Antibody substitutions against a Bacillales pyruvate kinase

The starting design is an antibody Fv modelled against pyruvate kinase from Bacillales, possibly just one domain of the protein. All structures here are computed, and every verdict on binding is a prediction drawn from them, with nothing measured.

Target: MNSHKYTLDRYEGDYAIFLKRPDELEQLRIHKQNLGQELEEGVIVQITEDGKGYTIELLQEDTKNAKKQINDLINELKNKNK

Starting design: VH: QVQLVQSGAEVKKPGSSVKVSCKASGGSISSLVISWVRQAPGQGLEWMGWINSARGKPNYAQKFQGRVIITADESSNTAYMELNSLKSEDTAVYYCAKLYNDREGDGIRTREIGLDIWGQGTMVTVSS VL: DIVLTQTPLSLPVSLGDQASISCRSSQSALQSDGNTYLHWYLQKPGQSPKLLIYKVSNRFSGVPDRFSGSGSGTDFTLKISRVEAEDLGVYFCSQKDDYGVFTFGAGTKLELK

The two are predicted to dock like this:
């Protein structure tokens, strides 16, 4: 019943490092073997904790929105340098 | 044990800027979240912003957005707070402090919470 | 931003008294993760603040057990069971929201009668 949104920040060795949204002041370390899927750095996921482990769900809309914001910023910079 | 040592007192004129340094020892600043808090004479504490030096992006209090710049320099192990367009009401003691890293479940989860280590404070006086 | 209102602003005591300081938040301080990031600090004259209590009721390392914190929702209390001379100073409550924004109460000065 404990479920929150996280950003996959980085990998450190065999561990994925997740930062709890929105302030990213909480770090959660999960071994790659327990992810259940291959995840790209920068994705936004829902992590649900139960007594047996983690359920990790890729949030495609949240990830897309975050990537769009970055792409919009890049395009703004390109237009500025014309 | 981490320690935070701040630069010395400063006297500034209105309209100028001040940059206060906060040097960490006993640990790398890249592993810390550094917060800046000020205290006007006889007044309470006012949060200005924080920075996680490893991630490089500061979080600013809305009141100071546009006037404050918080940075960290890993090579000197020092965090900085710069306050621009100074006014007499900016006269205060300026503190740096680190967030307490609260650990859970053998380090599986860590959480940055209250301010456990504080610098000694830097008096900044703004007067004409 | 969440406003924290402390009462009283000044609390005169005799050594050995019980002391109770209130901190009321403008909205529920319960965060989306089920934690309440409400903390208490003591600032002695001429010194930097020191963390006493974190997350409502957890005593920070080295803090005597005569200090206790409690509360939920919008109402929080710091109690000192037997005031000692080293406890004199200004007490601040603080909170952090889900967006990493910190706010402080105005402070409560614990001073001798």
């Amino acid at each position: 019943m404990n479920s929150h949104k996280y950003t996959l920040d980085r990998y450190e060795g065999d561990y994925a490092i997740f930062l709890k949204r929105p302030d990213e002041l909480e770090q959660l370390r999960i071994h790659k073997q327990n992810l259940g899927q291959e995840l790209e750095e920068g994705v936004i996921v829902q992590i649900t904790e139960d007594g047996k482990g983690y359920t990790i769900e890729l949030l495609q809309e949240d990830t897309k929105n975050a990537k769009k914001q970055i792409n919009d910023l890049i395009n703004e910079l390109k237009n500025k340098n014309k | 044990q981490v320690q935070l040592v701040q630069s010395g007192a400063e006297v500034k004129k209105p309209g100028s800027s001040v940059k206060v340094s906060c040097k960490a020892s006993g640990g790398s600043i890249s592993s810390l979240v550094i917060s800046w808090v000020r205290q006007a004479p006889g007044q309470g504490l006012e949060w200005m912003g924080w920075i996680n030096s490893a991630r490089g992006k500061p979080n600013y209090a809305q009141k100071f957005q546009g006037r404050v710049i918080i940075t960290a320099d890993e090579s000197s192990n020092t965090a900085y707070m710069e306050l621009n367009s100074l006014k007499s009401e900016d006269t205060a003691v300026y503190y740096c402090a680190k967030l307490y890293n609260d650990r859970e479940g053998d380090g599986i989860r860590t959480r940055e919470i209250g301010l456990d280590i504080w610098g000694q404070g830097t008096m900044v006086t703004v007067s004409s | 931003d969440i406003v924290l209102t402390q009462t009283p602003l000044s609390l005169p005591v005799s050594l050995g008294d019980q002391a109770s300081i209130s901190c009321r938040s403008s909205q529920s301080a319960l965060q989306s993760d089920g934690n309440t990031y409400l903390h208490w600090y003591l600032q002695k004259p001429g010194q930097s603040p020191k963390l006493l209590i974190y997350k409502v009721s957890n005593r920070f390392s080295g803090v005597p057990d005569r200090f206790s914190g409690s509360g939920s929702g919008t109402d929080f209390t710091l109690k000192i069971s037997r005031v000692e001379a080293e406890d004199l100073g200004v007490y601040f409550c603080s909170q952090k929201d889900d967006y990493g924004v910190f706010t402080f109460g105005a402070g409560t000065k614990l001073e001798l009668k």

Heavy-chain residues carry the prefix H:, light-chain residues L:, and target residues none. Numbering is sequential along each chain and follows no antibody scheme.

CDR-H3 lies alongside a target strand, with H:I108, H:T110 and H:E112 forming backbone hydrogen bonds to R29, Q27 and L25. H:R109 and H:R111 meet nearby acidic residues. The target loop from P22 to L25 rests against both chains, while H:R55 forms salt bridges with D9 and E24. Each mutant is built on and compared with the template, the best design so far.

1. L:Y99 in CDR-L3 packs against P22. Is L:Y99P a predicted gain, loss or neutral change for binding? Result: Loss. The mutant has no reliable modelled placement on the target. Proline removes the aromatic ring and constrains the backbone, and either could unsettle this loop.

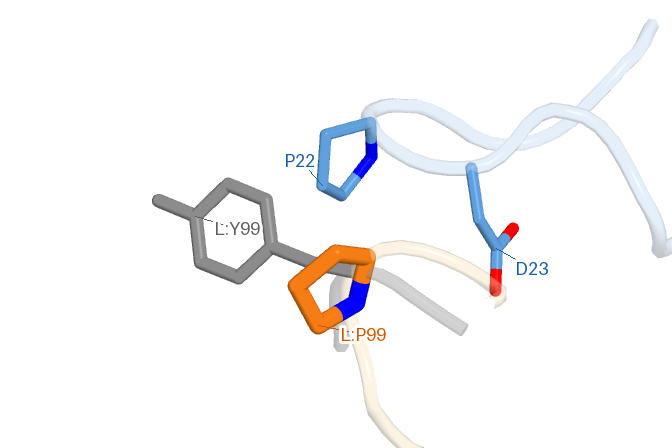
L:Y99P near target P22 and D23, with the old side chain gray, the new one orange and target residues blue, as in all the close-ups. Each close-up shows one of several predicted models, with close polar atoms joined by dashes; a bond that most other predictions lack is treated as absent in the text.

2. H:T110 pairs with the backbone of Q27, while H:L115, also in CDR-H3, has no lasting target contact. Would H:T110I/H:L115F be expected to strengthen the grip? Result: Yes, greatly, and this mutant becomes the template. H:I110 keeps the backbone bond and adds packing against Q27. H:F115 makes no steady contact, and L:D98 loses its backbone bond to D23. Isoleucine suits a strand and offers more nonpolar surface than threonine, a plausible benefit, but neither substitution is tested alone.

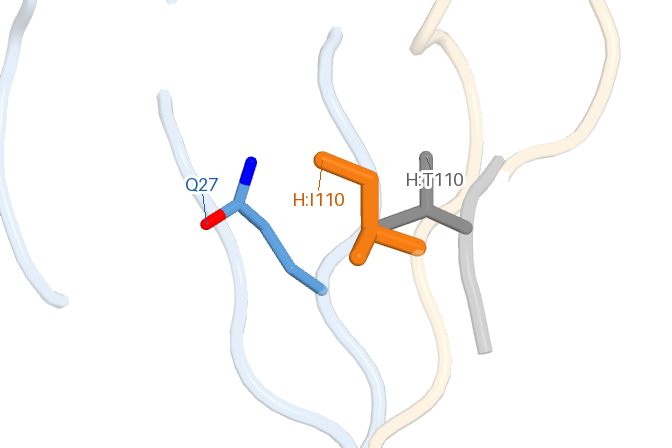
H:T110I beside target Q27.

3. H:W50 in CDR-H2 packs on D23 and L25, and H:E112 both packs on L25 and bonds to its backbone. Is H:W50I/H:E112V predicted to bind better or worse than the template? Result: Much worse. No dependable pose emerges. Shrinking both side chains may leave L25 poorly enclosed, though their separate effects are unknown.

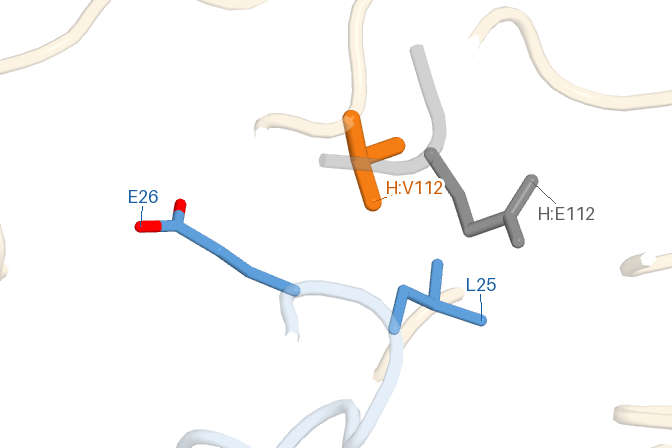
H:E112V with target L25 and E26.

4. H:V33 in CDR-H1 lies against L25, whereas L:F102 in CDR-L3 has no consistent target contact. Label H:V33I/L:F102R as a predicted gain, loss or neutral change. Result: A large loss, with the binding mode left uncertain. Isoleucine might crowd L25, or arginine might disturb the antibody's own packing.

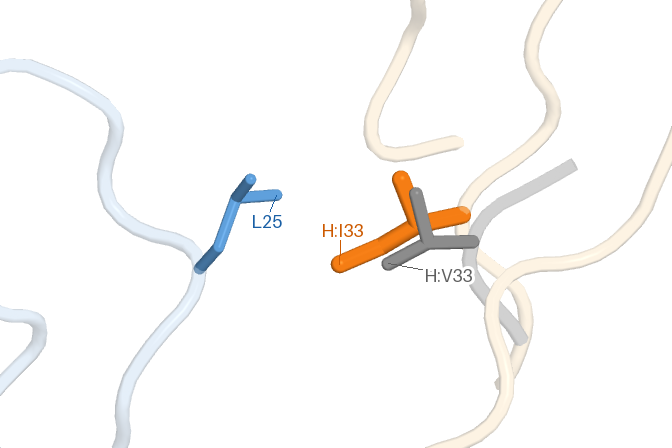
H:V33I next to target L25.

5. H:G107 in CDR-H3 only grazes R29. Would H:G107D tighten the modelled grip? Result: No, it weakens it. Despite its opposite charge, aspartate also just brushes R29, and H:W50 loses its packing on D23. The loop may need glycine's flexibility, but the contacts offer no clear explanation.

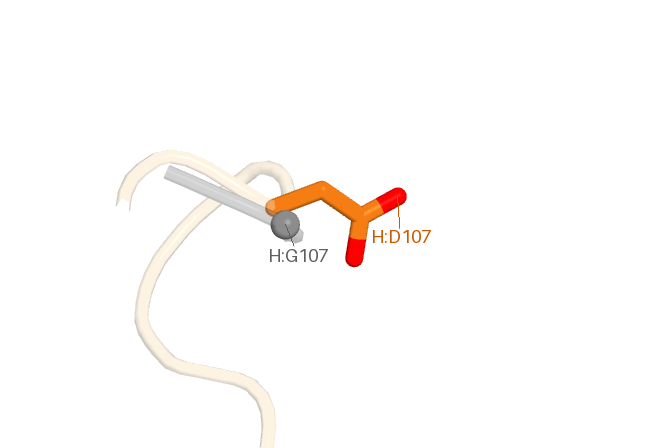
H:G107D, with no target residue near enough to draw.

6. H:R111 packs against E26 and forms a salt bridge with it. Suppose you are considering ordering H:R111I: is its predicted binding better or worse? Result: Far worse. The mutant cannot be placed with confidence. Isoleucine has no charge to offer E26, which suggests that the salt bridge matters.

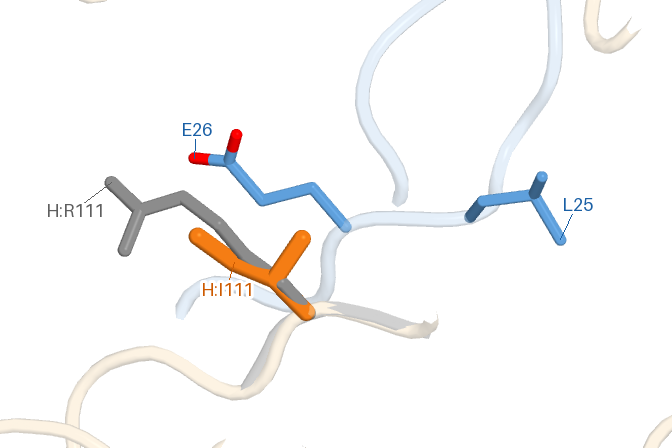
H:R111I with target L25 and E26.

7. H:V33 provides a small nonpolar contact for L25. Does H:V33K count as a predicted gain, loss or neutral change? Result: A large loss, without a trustworthy pose. A long, charged lysine probably fits badly beside the leucine. Both mutants that enlarge this position fare poorly, consistent with limited room.

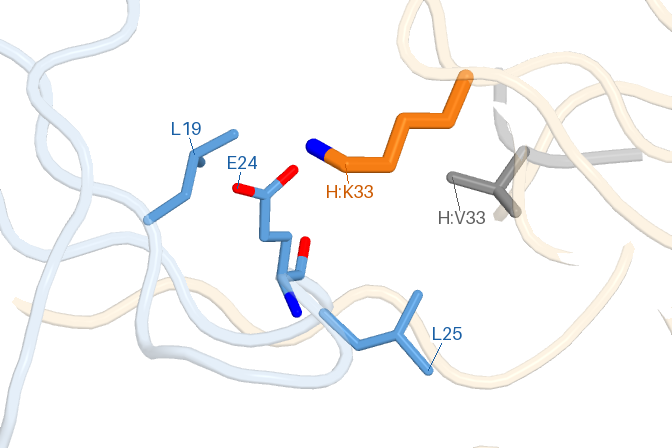
H:V33K among target L19, E24 and L25.

8. L:D33 in CDR-L1 forms a salt bridge with K20 but sits near the like-charged E26. Would L:D33E be expected to firm up the hold? Result: No, it loosens it. Glutamate keeps both the salt bridge and the unfavorable neighbor, so the contacts do not explain the drop. Its extra flexibility may be a cost.

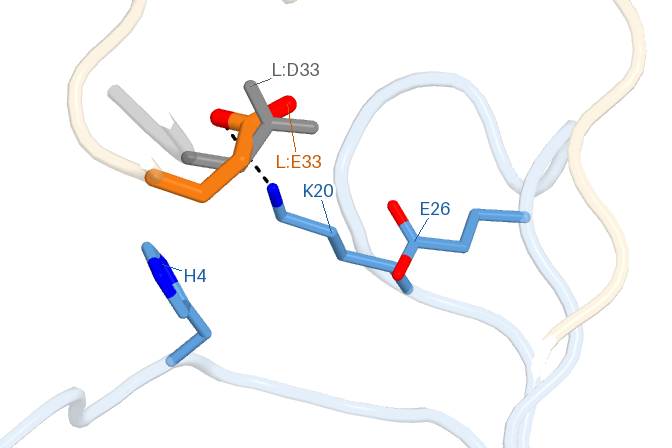
L:D33E with target H4, K20 and E26.

9. H:G114 in CDR-H3 makes no steady contact with the target. Is H:G114A computed to bind better or worse? Result: Better, and it joins the template. Alanine makes no steady contact either, so the benefit is presumably indirect, perhaps from a less flexible loop.

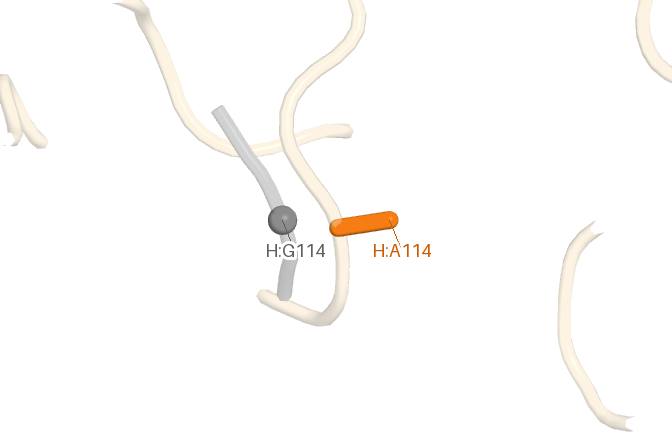
H:G114A, with no target residue within drawing range.

10. H:R109 hydrogen-bonds to Y6, packs on E26 and L28, and forms salt bridges with E26 and E49. H:R111 also pairs with E26. Classify H:R109N/H:R111F as a predicted gain, loss or neutral change. Result: A large loss, and no convincing complex forms in the model. Removing both positive charges probably leaves this acidic patch without partners.

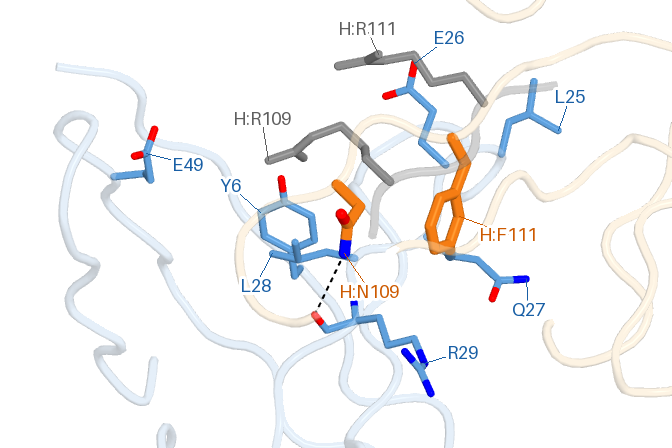
H:R109N/H:R111F with target Y6, L25, E26, Q27, L28, R29 and E49.

11. H:R109 reaches Y6, E26, L28 and E49. Would H:R109Y strengthen predicted binding? Result: No, it weakens it sharply. Tyrosine still packs on E26 and L28 and hydrogen-bonds to E49, but the salt bridges and the bond to Y6 disappear. A neutral group seems a poor stand-in for arginine here.

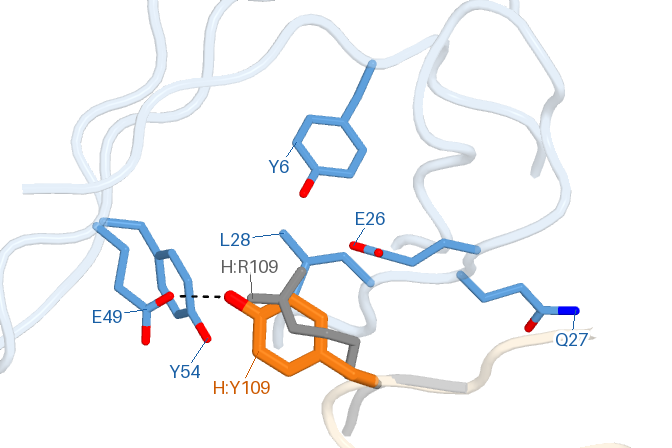
H:R109Y amid target Y6, E26, Q27, L28, E49 and Y54.

12. L:Y99 rests on P22, and the backbone of L:G100 hydrogen-bonds to D23. Should L:Y99F/L:G100A bind better or worse in the model? Result: Much worse. L:F99 leaves P22 and merely skims D23, while L:A100 packs on D23 without the hydrogen bond. The salt bridge from L:K96 to D23 also breaks. Either substitution could be shifting CDR-L3.

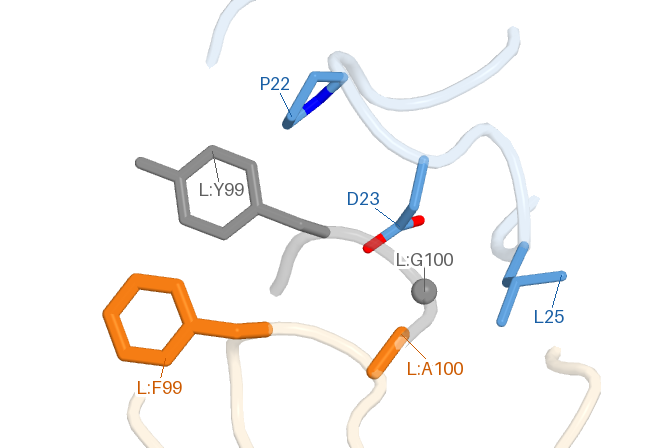
L:Y99F/L:G100A with target P22, D23 and L25.

13. H:I108 pairs with the backbone of R29, and H:I110 pairs with and packs on Q27. Is H:I108E/H:I110G a predicted gain, loss or neutral change? Result: A large loss. Both backbone bonds survive, and H:E108 adds packing on L28 and Y54 and a hydrogen bond to Y54. However, H:G110 cannot pack on Q27, and H:R109 stops packing on E26. Glycine may loosen the strand, or glutamate may suit this acidic region poorly.

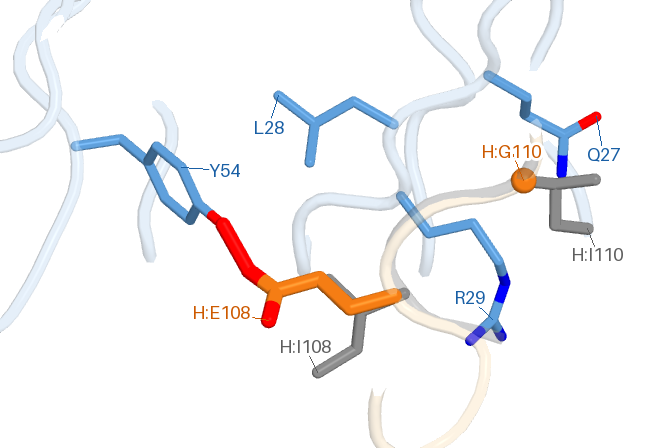
H:I108E/H:I110G with target Q27, L28, R29 and Y54.

14. L:S32 in CDR-L1 lightly touches H4 and K20, and L:G100 bonds to D23 through its backbone. Would L:S32K/L:G100D improve the computed grip? Result: No, it is far weaker, and the pose is unresolved. Each substitution could bring like charges together, lysine near K20 and aspartate near D23.

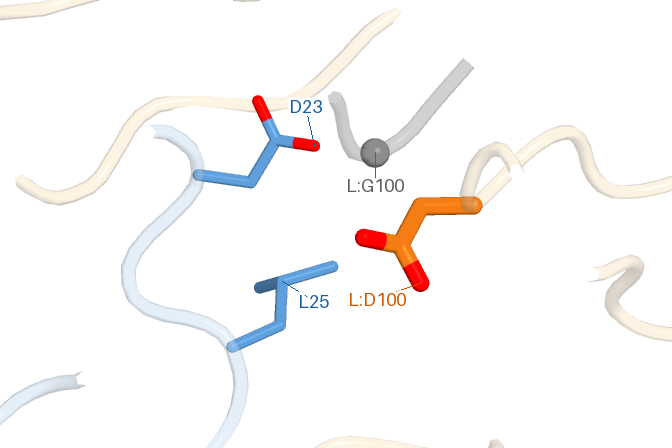
L:G100D with target D23 and L25.

15. H:I110 lies against Q27, and H:R111 is paired with E26. Does H:I110N/H:R111N come out better or worse in predicted binding? Result: Far worse, with no reliable placement. Asparagine offers neither isoleucine's nonpolar surface nor arginine's charge, and both losses may contribute.

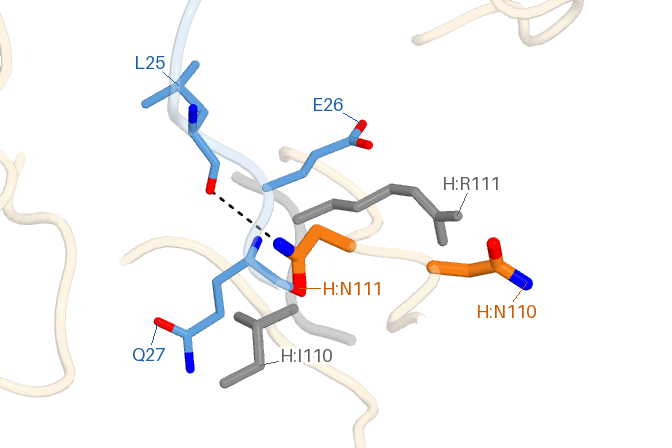
H:I110N/H:R111N with target L25, E26 and Q27.

16. L:G100 meets D23 with a backbone hydrogen bond. Label L:G100Y as a predicted gain, loss or neutral change. Result: Loss. Tyrosine packs on D23 and L25, but the hydrogen bond goes, as do the contacts of H:L99 with L25, L:K96 with D23 and L:Y99 with P22. Together with the alanine and aspartate mutants, this suggests that a side chain here disrupts its neighbors.

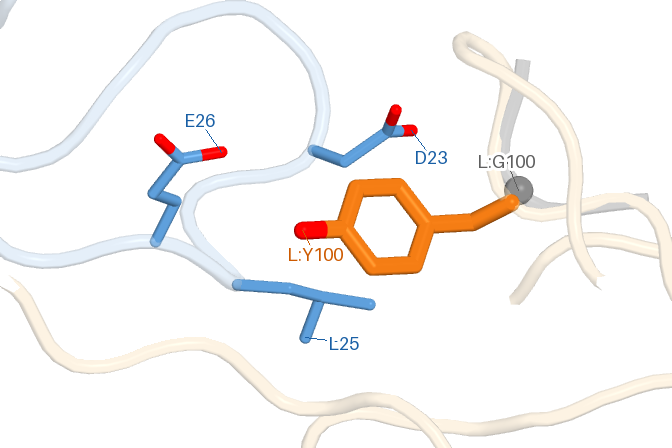
L:G100Y with target D23, L25 and E26, the old binder overlaid on the new pose.

17. H:I110 packs on Q27, and H:R111 forms a salt bridge with E26. Would H:I110T/H:R111N, which restores the starting threonine, be expected to grip harder? Result: No, the grip is much weaker. H:T110 keeps the backbone bond but loses the packing, and H:N111 touches E26 without a salt bridge. Contact alone seems unable to replace the charge, although the reversion may share responsibility.

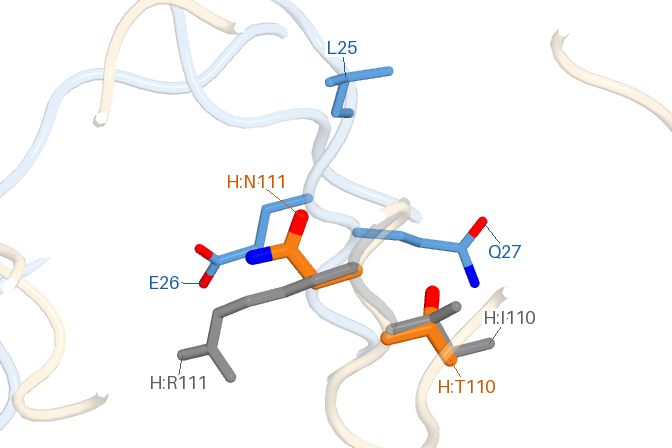
H:I110T/H:R111N with target L25, E26 and Q27.

18. H:E112 packs on L25 and bonds to its backbone. Is H:E112M predicted to bind better or worse than the template? Result: Better, and the substitution is kept. Methionine makes the same contacts. Its flexible, nonpolar side chain probably suits leucine better, and it removes a negative charge near an acidic surface.

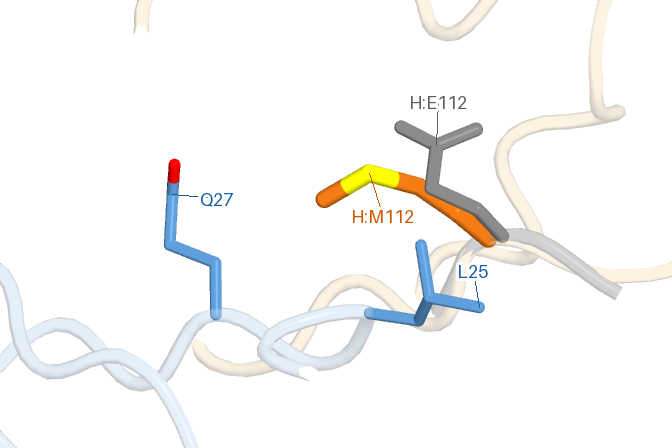
H:E112M with target L25 and Q27.

The best design is H:T110I/H:E112M/H:G114A/H:L115F. Its interface is modelled with confidence, and its predicted binding is far better than that of the starting design.

Final design: VH: QVQLVQSGAEVKKPGSSVKVSCKASGGSISSLVISWVRQAPGQGLEWMGWINSARGKPNYAQKFQGRVIITADESSNTAYMELNSLKSEDTAVYYCAKLYNDREGDGIRIRMIAFDIWGQGTMVTVSS VL: DIVLTQTPLSLPVSLGDQASISCRSSQSALQSDGNTYLHWYLQKPGQSPKLLIYKVSNRFSGVPDRFSGSGSGTDFTLKISRVEAEDLGVYFCSQKDDYGVFTFGAGTKLELK

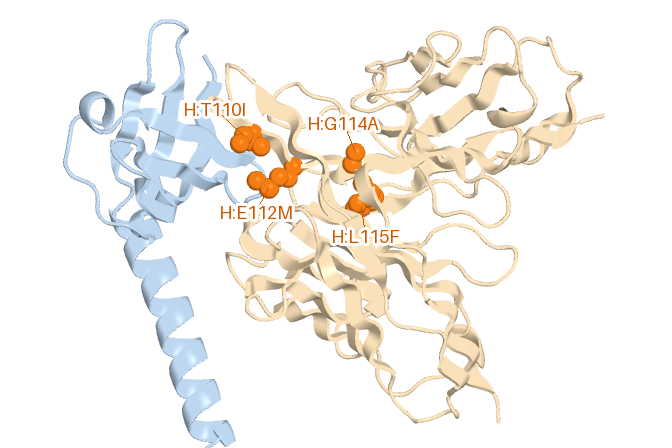
The whole final complex, with the target pale blue, the binder pale orange and side chains that differ from the start as orange spheres.

For this target, the predictions favor a CDR-H3 that pairs with the backbone at L25, Q27 and R29, with arginines at H:109 and H:111 facing the acidic patch of E26 and E49. They favor nonpolar surroundings for L25, supplied by H:V33, H:W50, H:L99 and H:M112. Alanine at H:114 appears to help indirectly, while H:I110 and H:F115 are supported as a pair. On the light chain, the preferred arrangement keeps L:Y99 on P22, L:G100 and L:K96 at D23, and the short L:D33 at K20. H:R55 keeps its salt bridges but is never varied.

The predictions argue against neutralizing either CDR-H3 arginine at the acidic patch, putting lysine beside L25, or replacing the glycines at H:107 and L:100 with the residues tried. New contacts are not enough when established ones are lost in exchange.